Design review of a minibinder against a Sphingomonadaceae PRC-barrel domain-containing protein

Target sequence, possibly one domain of the protein: MTDIVSEYRHDLIASDRVEGTVVYNRQGDKLGKISHFMVDKRSGQVRYALLSFGGFLGMGHVHYPLPWSMLAYDTDKGGYVIELAREVLEQAPHYLDEDRPAFDDAYGRNVYQYYGLIYPW

Starting binder, 67 residues: QDEEAKELFKSYLKRLAKVPDDREKFLEVLKEMAHGAPPDFGAYAERLKYLRENKPEKFKALISKFQ

Here is the predicted structure of the unmutated complex.
């Protein structure tokens, strides 16, 4: 079954199609969904994909900002795959809806440093 | 999977609701909660600790729903 509705080149995804896309680990466990991108206004590059889950019983969602380069799209799963150990994600920078950070450069450097990446902005 | 996580989280809230004024027992439940699955339980434990310490009226309103 091939469902090619070619509005796009195969190497592109519309930003509104990224929203709600599932993120998996390599074992196939669902980690959450992408809530949205945080895009650098000047370069147009994506600084973060927000991995989000929760929203239980009146509590807000939890958001984990991920450097975009950590995600690989998997056409068979129809979603993104990231290789993270459970304990890495458990200790990762995150926030609840109520406590959204300013996303300044200090915050971005902290997020990228946690994942062992250089913050290029 | 989501339904199991919701029931587990609800059980933690019920336990917290039984000990709203006992800081030691409250922190014990939070520690168990933070090591449970999924990872968002740790973030919620941090939020509940913050509310109890800094916004006790909001904490009590939240917990009263589970008594």
């Amino acid at each position: 079954m091939t469902d090619i509705v070619s509005e796009y080149r195969h190497d592109l995804i519309a930003s509104d199609r990224v929203e709600g896309t599932v993120v998996y680990n390599r074992q196939g466990d669902k980690l959450g969904k992408i809530s949205h991108f945080m895009v650098d206004k000047r370069s147009g590059q994506v600084r973060y994909a927000l991995l989000s889950f929760g929203g239980f019983l009146g509590m807000g969602h939890v958001h984990y900002p991920l450097p975009w380069s950590m995600l690989a799209y998997d056409t068979d799963k129809g979603g993104y795959v990231i290789e993270l150990a459970r304990e890495v994600l458990e200790q990762a920078p995150h926030y609840l809806d109520e406590d959204r950070p300013a996303f300044d450069d200090a915050y971005g450097r902290n997020v990228y440093q946690y994942y062992g990446l250089i913050y290029p902005w | 999977q989501d339904e199991e996580a919701k029931e587990l989280f609800k059980s933690y809230l019920k336990r917290l609701a039984k000990v709203p004024d006992d800081r030691e027992k409250f922190l014990e439940v939070l520690k168990e909660m933070a090591h449970g699955a999924p990872p968002d339980f740790g973030a919620y434990a941090e939020r509940l600790k913050y509310l109890r310490e800094n916004k006790p009226e909001k904490f009590k309103a939240l917990i009263s729903k589970f008594q």

The site spans target strand residues L31, F53, V62 and Y64 and a loop from G54 to G60 that carries hydrophobic F56, L57 and M59. It also takes in a target helix bearing R86, L89 and E90 and a loop bearing H94, L96, E98 and D99. Every structure and binding outcome described here is computed, and none is measured.

Trial 1 makes the swap Y44H in the binder's third helix. The starting binder, which is the first working design, has no reliable placement on the target, so its contacts are unknown. Predicted binding is reduced, and Y44 stays. The variant cannot be placed either, which leaves the loss unexplained.

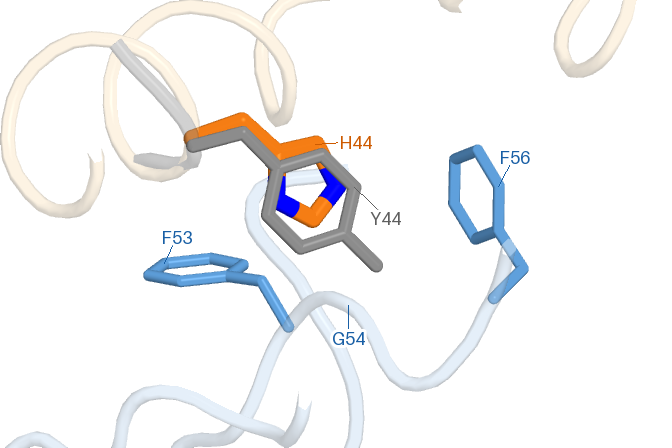
Y44H near target F53, G54 and F56, with the old side chain gray, the new one orange and target residues blue. Here and below, any dashes link polar atoms that lie close in one sampled model; the text follows the consensus of the predictions, so the two can differ.

Trial 2 tries S64A in the fourth helix, where the serine has no known partner. Predicted binding is essentially unchanged. The placement remains uncertain, and the swap is dropped.

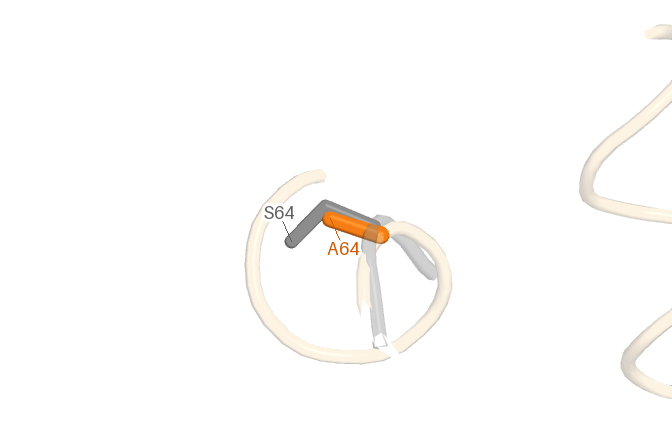
S64A, with no target residue close enough to draw.

Trial 3 pairs K6R in the first helix with A43S in the third, again at positions without known contacts. The pair reduces predicted binding and is set aside, with no dependable structure to suggest why.

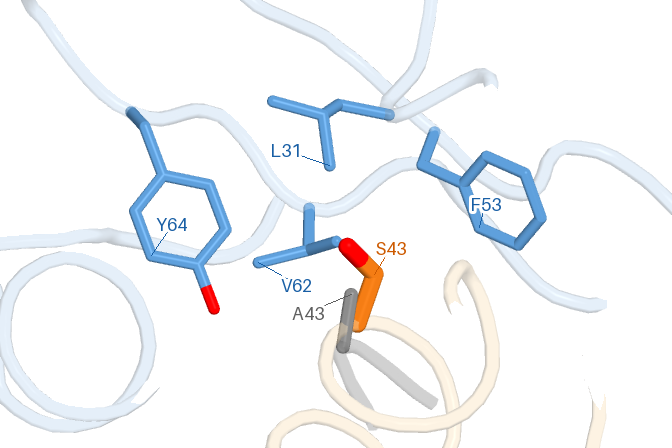
A43S near target L31, F53, V62 and Y64.

Trial 4 combines D40M and Y44W in the third helix with F66R in the fourth, all with unknown prior contacts. Predicted binding is about the same, although the binder now has a definite placement. M40 lies against target L31, F53, Y64 and L89, W44 meets target F53, G54 and V62, and R66 hydrogen-bonds to the backbone of target L57. These plausible contacts bring no net gain, and none of the swaps is kept.

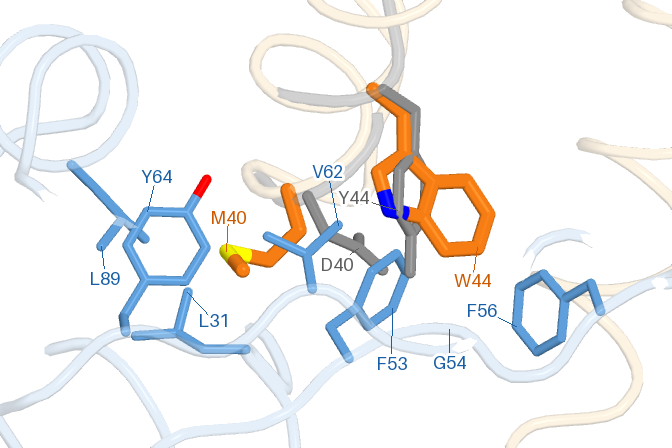
Y44W and D40M near target L31, F53, G54, F56, V62, Y64 and L89.

Trial 5 makes G42F, replacing a third-helix glycine with no known partner. Predicted binding is improved, and this becomes the working design. The binder settles onto the site with F42 against target Y64, L89 and E90. The ring probably supplies hydrophobic surface, and replacing a flexible glycine may also steady the helix.

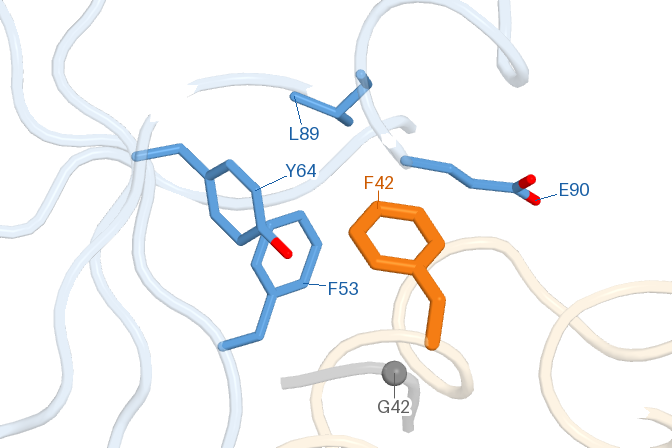
G42F near target F53, Y64, L89 and E90.

Trial 6 makes L13S in the first helix and R47K and Y50E in the third. L13 grazes target L57, and Y50 rests on target L96 and E98. R47 lies along target M59 to V62, hydrogen-bonds to the M59 backbone and forms a salt bridge with target E98. Predicted binding is greatly reduced, and the placement becomes uncertain. E50 may repel target E98, and S13 may weaken the binder's core, but the effects cannot be separated.

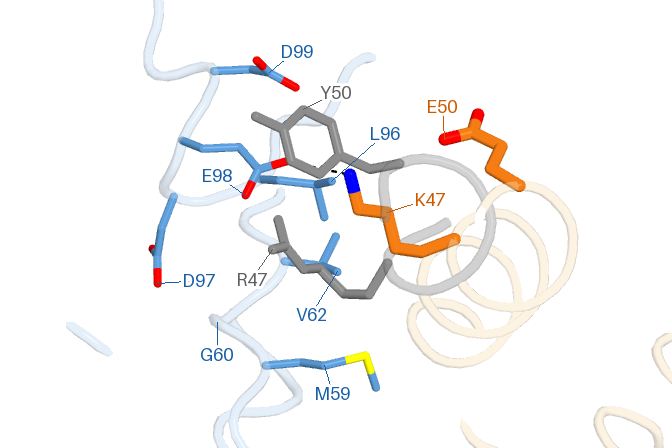
R47K and Y50E near target M59, G60, V62, L96, E98 and D99.

Trial 7 joins E28A in the second helix to A37E in the following loop. E28 has no lasting target contact, while the A37 backbone hydrogen-bonds to target R86. The result is reduced predicted binding, and both are discarded. Without a reliable placement, neither swap can be singled out.

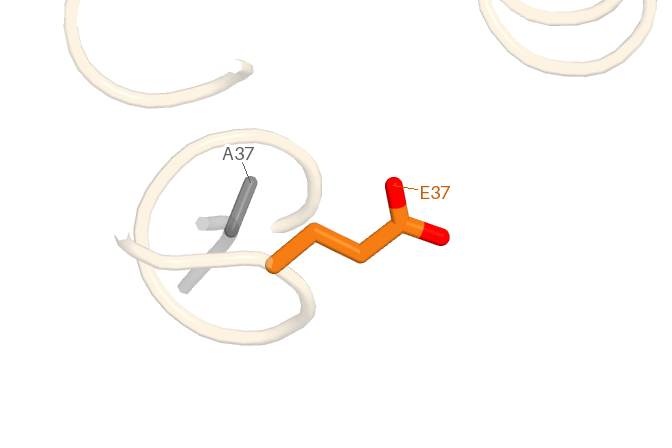
A37E, with no target residue close enough to draw.

Trial 8 replaces two third-helix tyrosines through Y44F and Y50Q. Y44 touches target G54, and Y50 touches target L96 and E98. Predicted binding is sharply reduced, with no settled placement, so both tyrosines stay. The cost could come from losing the hydroxyl at 44, the ring at 50, or both.

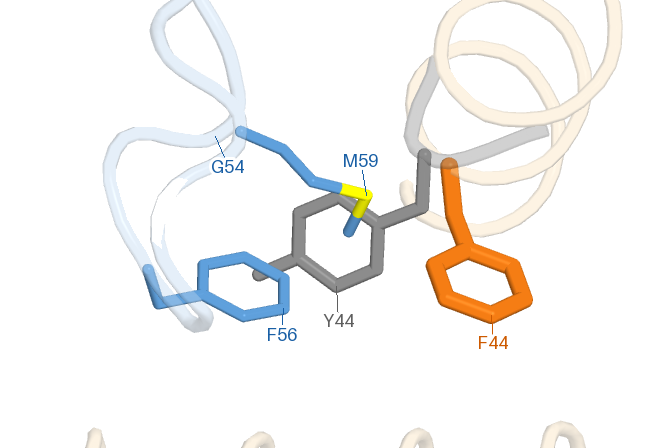
Y44F near target G54, F56 and M59.

Trial 9 makes P39Q at the start of the third helix and L62W and F66M in the fourth. P39 lightly brushes target K30, L31 and R86, L62 sits on target L57 and M59, and F66 also meets L57. Together the swaps greatly reduce predicted binding and leave the placement unresolved. Proline may help define the helix start, and tryptophan may crowd the target loop, though neither idea is tested alone.

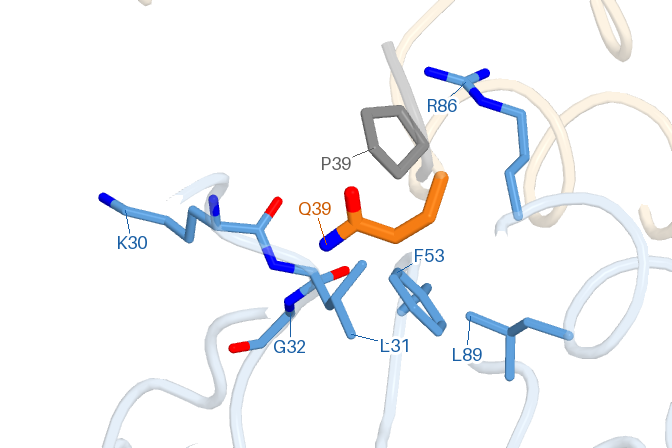
P39Q near target K30, L31, G32, F53, R86 and L89.

Trial 10 tries K6L and F42K. K6 leans on target F56, and F42 on target Y64, L89 and E90. Predicted binding is reduced, and the working design stands. The variant has no dependable placement, which fits the loss of the ring that helped in trial 5, though K6L may contribute.

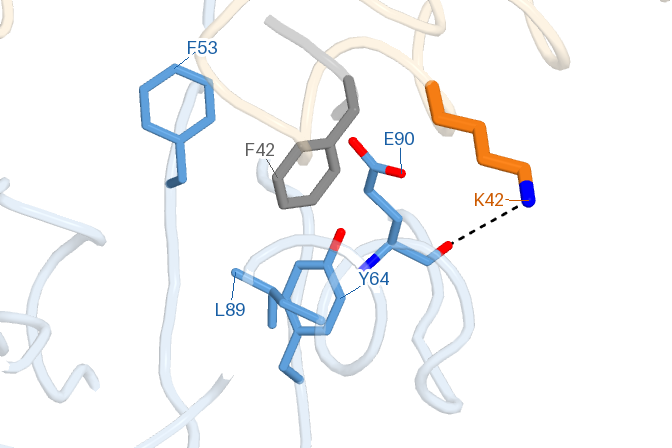
F42K near target F53, Y64, L89 and E90.

Trial 11 makes D40A, where the aspartate lies against target F53. This improves predicted binding and is carried forward. A40 touches target F53 and V62, and the binder shifts. Its A5 reaches target F53 and its K6 and K10 reach target L57, while its F42 leaves target Y64 and L89 and its A43 leaves target F53. Taking a charge off a hydrophobic patch probably helps. Methionine also removed that charge in trial 4 without a gain, but it is larger and came with other swaps, before G42F.

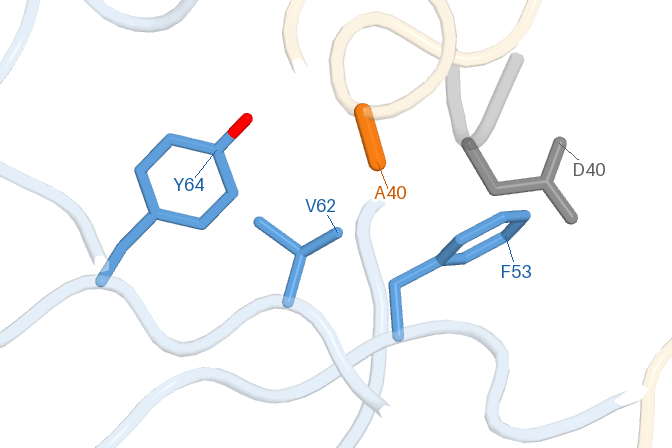
D40A near target F53, V62 and Y64.

Trial 12 combines D2E in the first helix, P38D in the loop before the third, and Y44T. D2 just reaches target K30, while P38 rests on target F53 and hydrogen-bonds through its backbone to target R86. Y44 now hydrogen-bonds to the backbones of target G55 and G60, amid target F56, M59, V62 and L96. Predicted binding is reduced by a large margin, and the variant cannot be reliably placed. Threonine is probably too short to stand in for tyrosine, and D38 would put a charge beside target F53. Either could account for the loss.

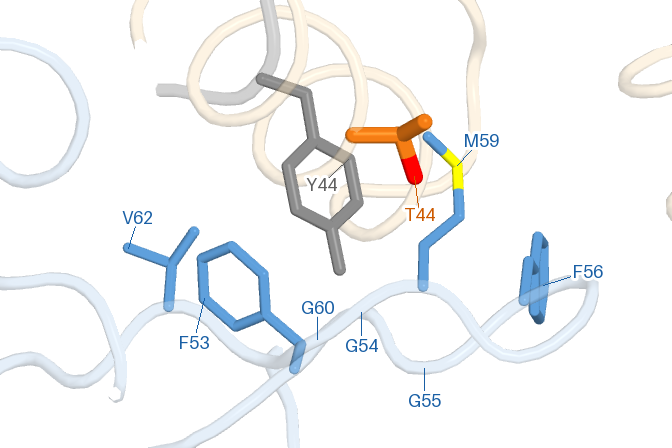
Y44T near target F53, G54, G55, F56, M59, G60 and V62.

Trial 13 makes G36A and A37E, at loop residues whose backbones both hydrogen-bond to target R86. Predicted binding improves, and both enter the working design. The backbone bonds persist, and E37 adds a salt bridge to R86 despite lying near the like charge of target D29. Binder A34 gains a backbone bond to R86, binder D2 pairs with target K33, and binder P38 reaches target L31. A fuller grip on R86 is a plausible cause. Since A37E was part of a loss in trial 7, its value may depend on the accompanying swap or the shifted placement.

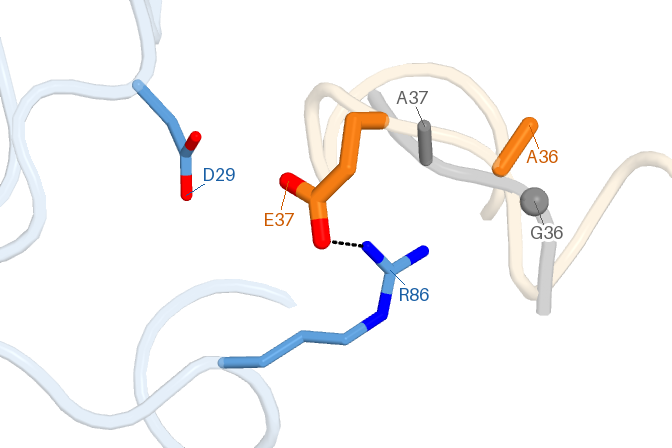
A37E and G36A near target D29 and R86.

Trial 14 tests R47K alone. The arginine lies on target M59 and L96 and pairs with target E98. No clear change in predicted binding follows, and the swap is not adopted. Lysine keeps those contacts and adds a salt bridge to target D99, suggesting that either long, positive side chain serves.

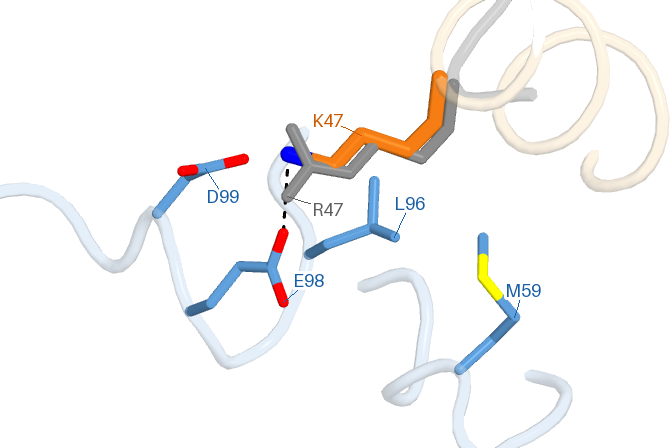
R47K near target M59, L96, E98 and D99.

Trial 15 tries P20A at a loop position with no lasting target contact. Predicted binding is effectively unchanged, and proline stays. Alanine likewise finds no partner, which probably explains the indifference.

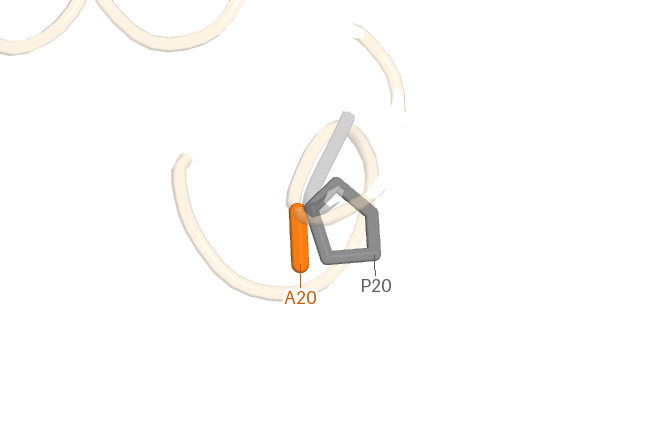
P20A, with no target residue close enough to draw.

Trial 16 combines L13M with P20A and R47K. L13 touches target L57, P20 has no partner, and R47 meets target M59, L96 and E98. Predicted binding is improved, and all three are kept. K47 again adds target D99, while M13 and A20 make no steady target contact. Binder F41 and Y44 gain contact with target F56, and binder K58 pairs with target E98, as binder K6, F9 and K10 release target L57. Because the other two swaps were neutral alone, L13M or the combination seems responsible, perhaps by adjusting how the helices sit together.

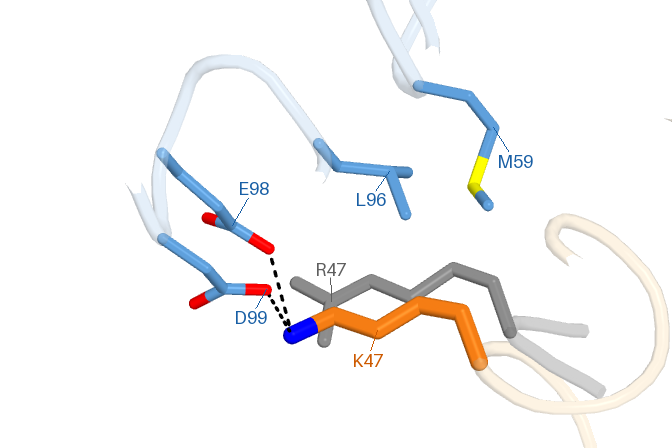
R47K beside target M59, L96, E98 and D99.

Trial 17 makes A34V in the second helix, where the alanine backbone hydrogen-bonds to target R86. Predicted binding is reduced, so alanine stays. The bond survives, but binder Q1 loses contact with target K30. Branched valine may suit the helix less well, though the contacts offer little explanation.

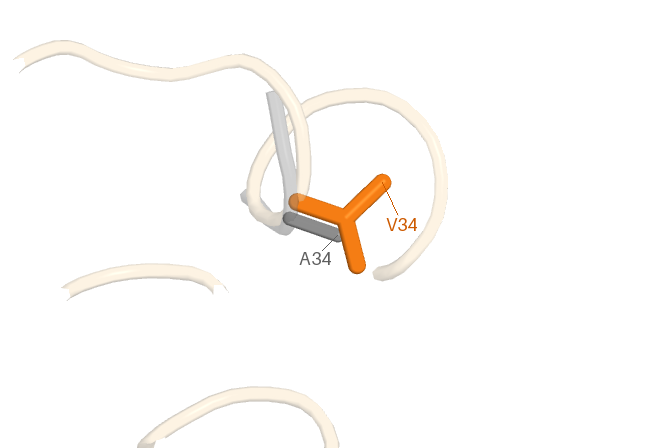
A34V, with no target residue close enough to draw.

Trial 18 pairs A5L in the first helix with E46H in the third. A5 sits against target F53 and F56, and E46 hydrogen-bonds to target H94. The swaps reduce predicted binding and are dropped. L5 keeps only F53, and H46 has no steady partner. Binder F41 also loses target F56, and binder F66 loses target L57. Crowding by leucine and the missing hydrogen bond are both possible causes.

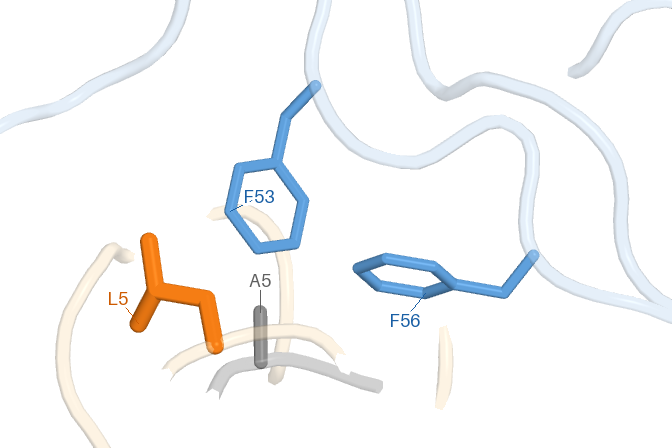
A5L near target F53 and F56.

The best design overall comes from trial 16 and carries L13M, P20A, G36A, A37E, D40A, G42F and R47K. Its predicted binding is greatly improved over the start, and its interface is modelled with confidence.

Final sequence: QDEEAKELFKSYMKRLAKVADDREKFLEVLKEMAHAEPPAFFAYAEKLKYLRENKPEKFKALISKFQ

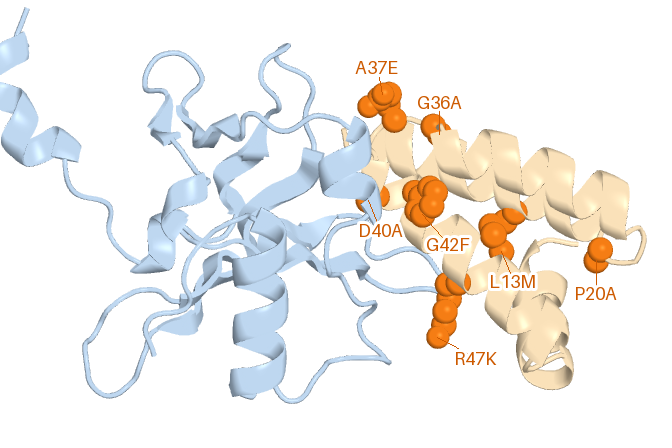
The final complex, with the target pale blue, the binder pale orange and side chains that differ from the start as orange spheres.

The predictions favor a binder whose third helix and preceding loop cover the hydrophobic patch around target F53, using P38, P39, a small uncharged residue at 40 and aromatic rings at 41 and 44. Binder Y44 both packs into the site and hydrogen-bonds to the backbones of target F53 and G60. Only A40 and F42 show gains as single swaps, and F42 ends up touching just target E90. On the flanks, binder A5, F9, L62 and F66 supply nonpolar surface for the target loop from F56 to M59.

Around that center, the models favor backbone bonds from binder 34 and 36 and an acid at 37 for target R86, along with binder D2 for target K33 and binder E46 for target H94. Positive side chains at binder 47 and 58 meet the acidic target loop around E98. The predictions disfavor valine at binder 34. With less certainty, because these swaps came in groups, they also disfavor added bulk at 5 or 62, acids at 38 or 50, lysine at 42 and the loss of P39. Tyrosine remains the preferred residue at 44, where no variant with a replacement improves predicted binding.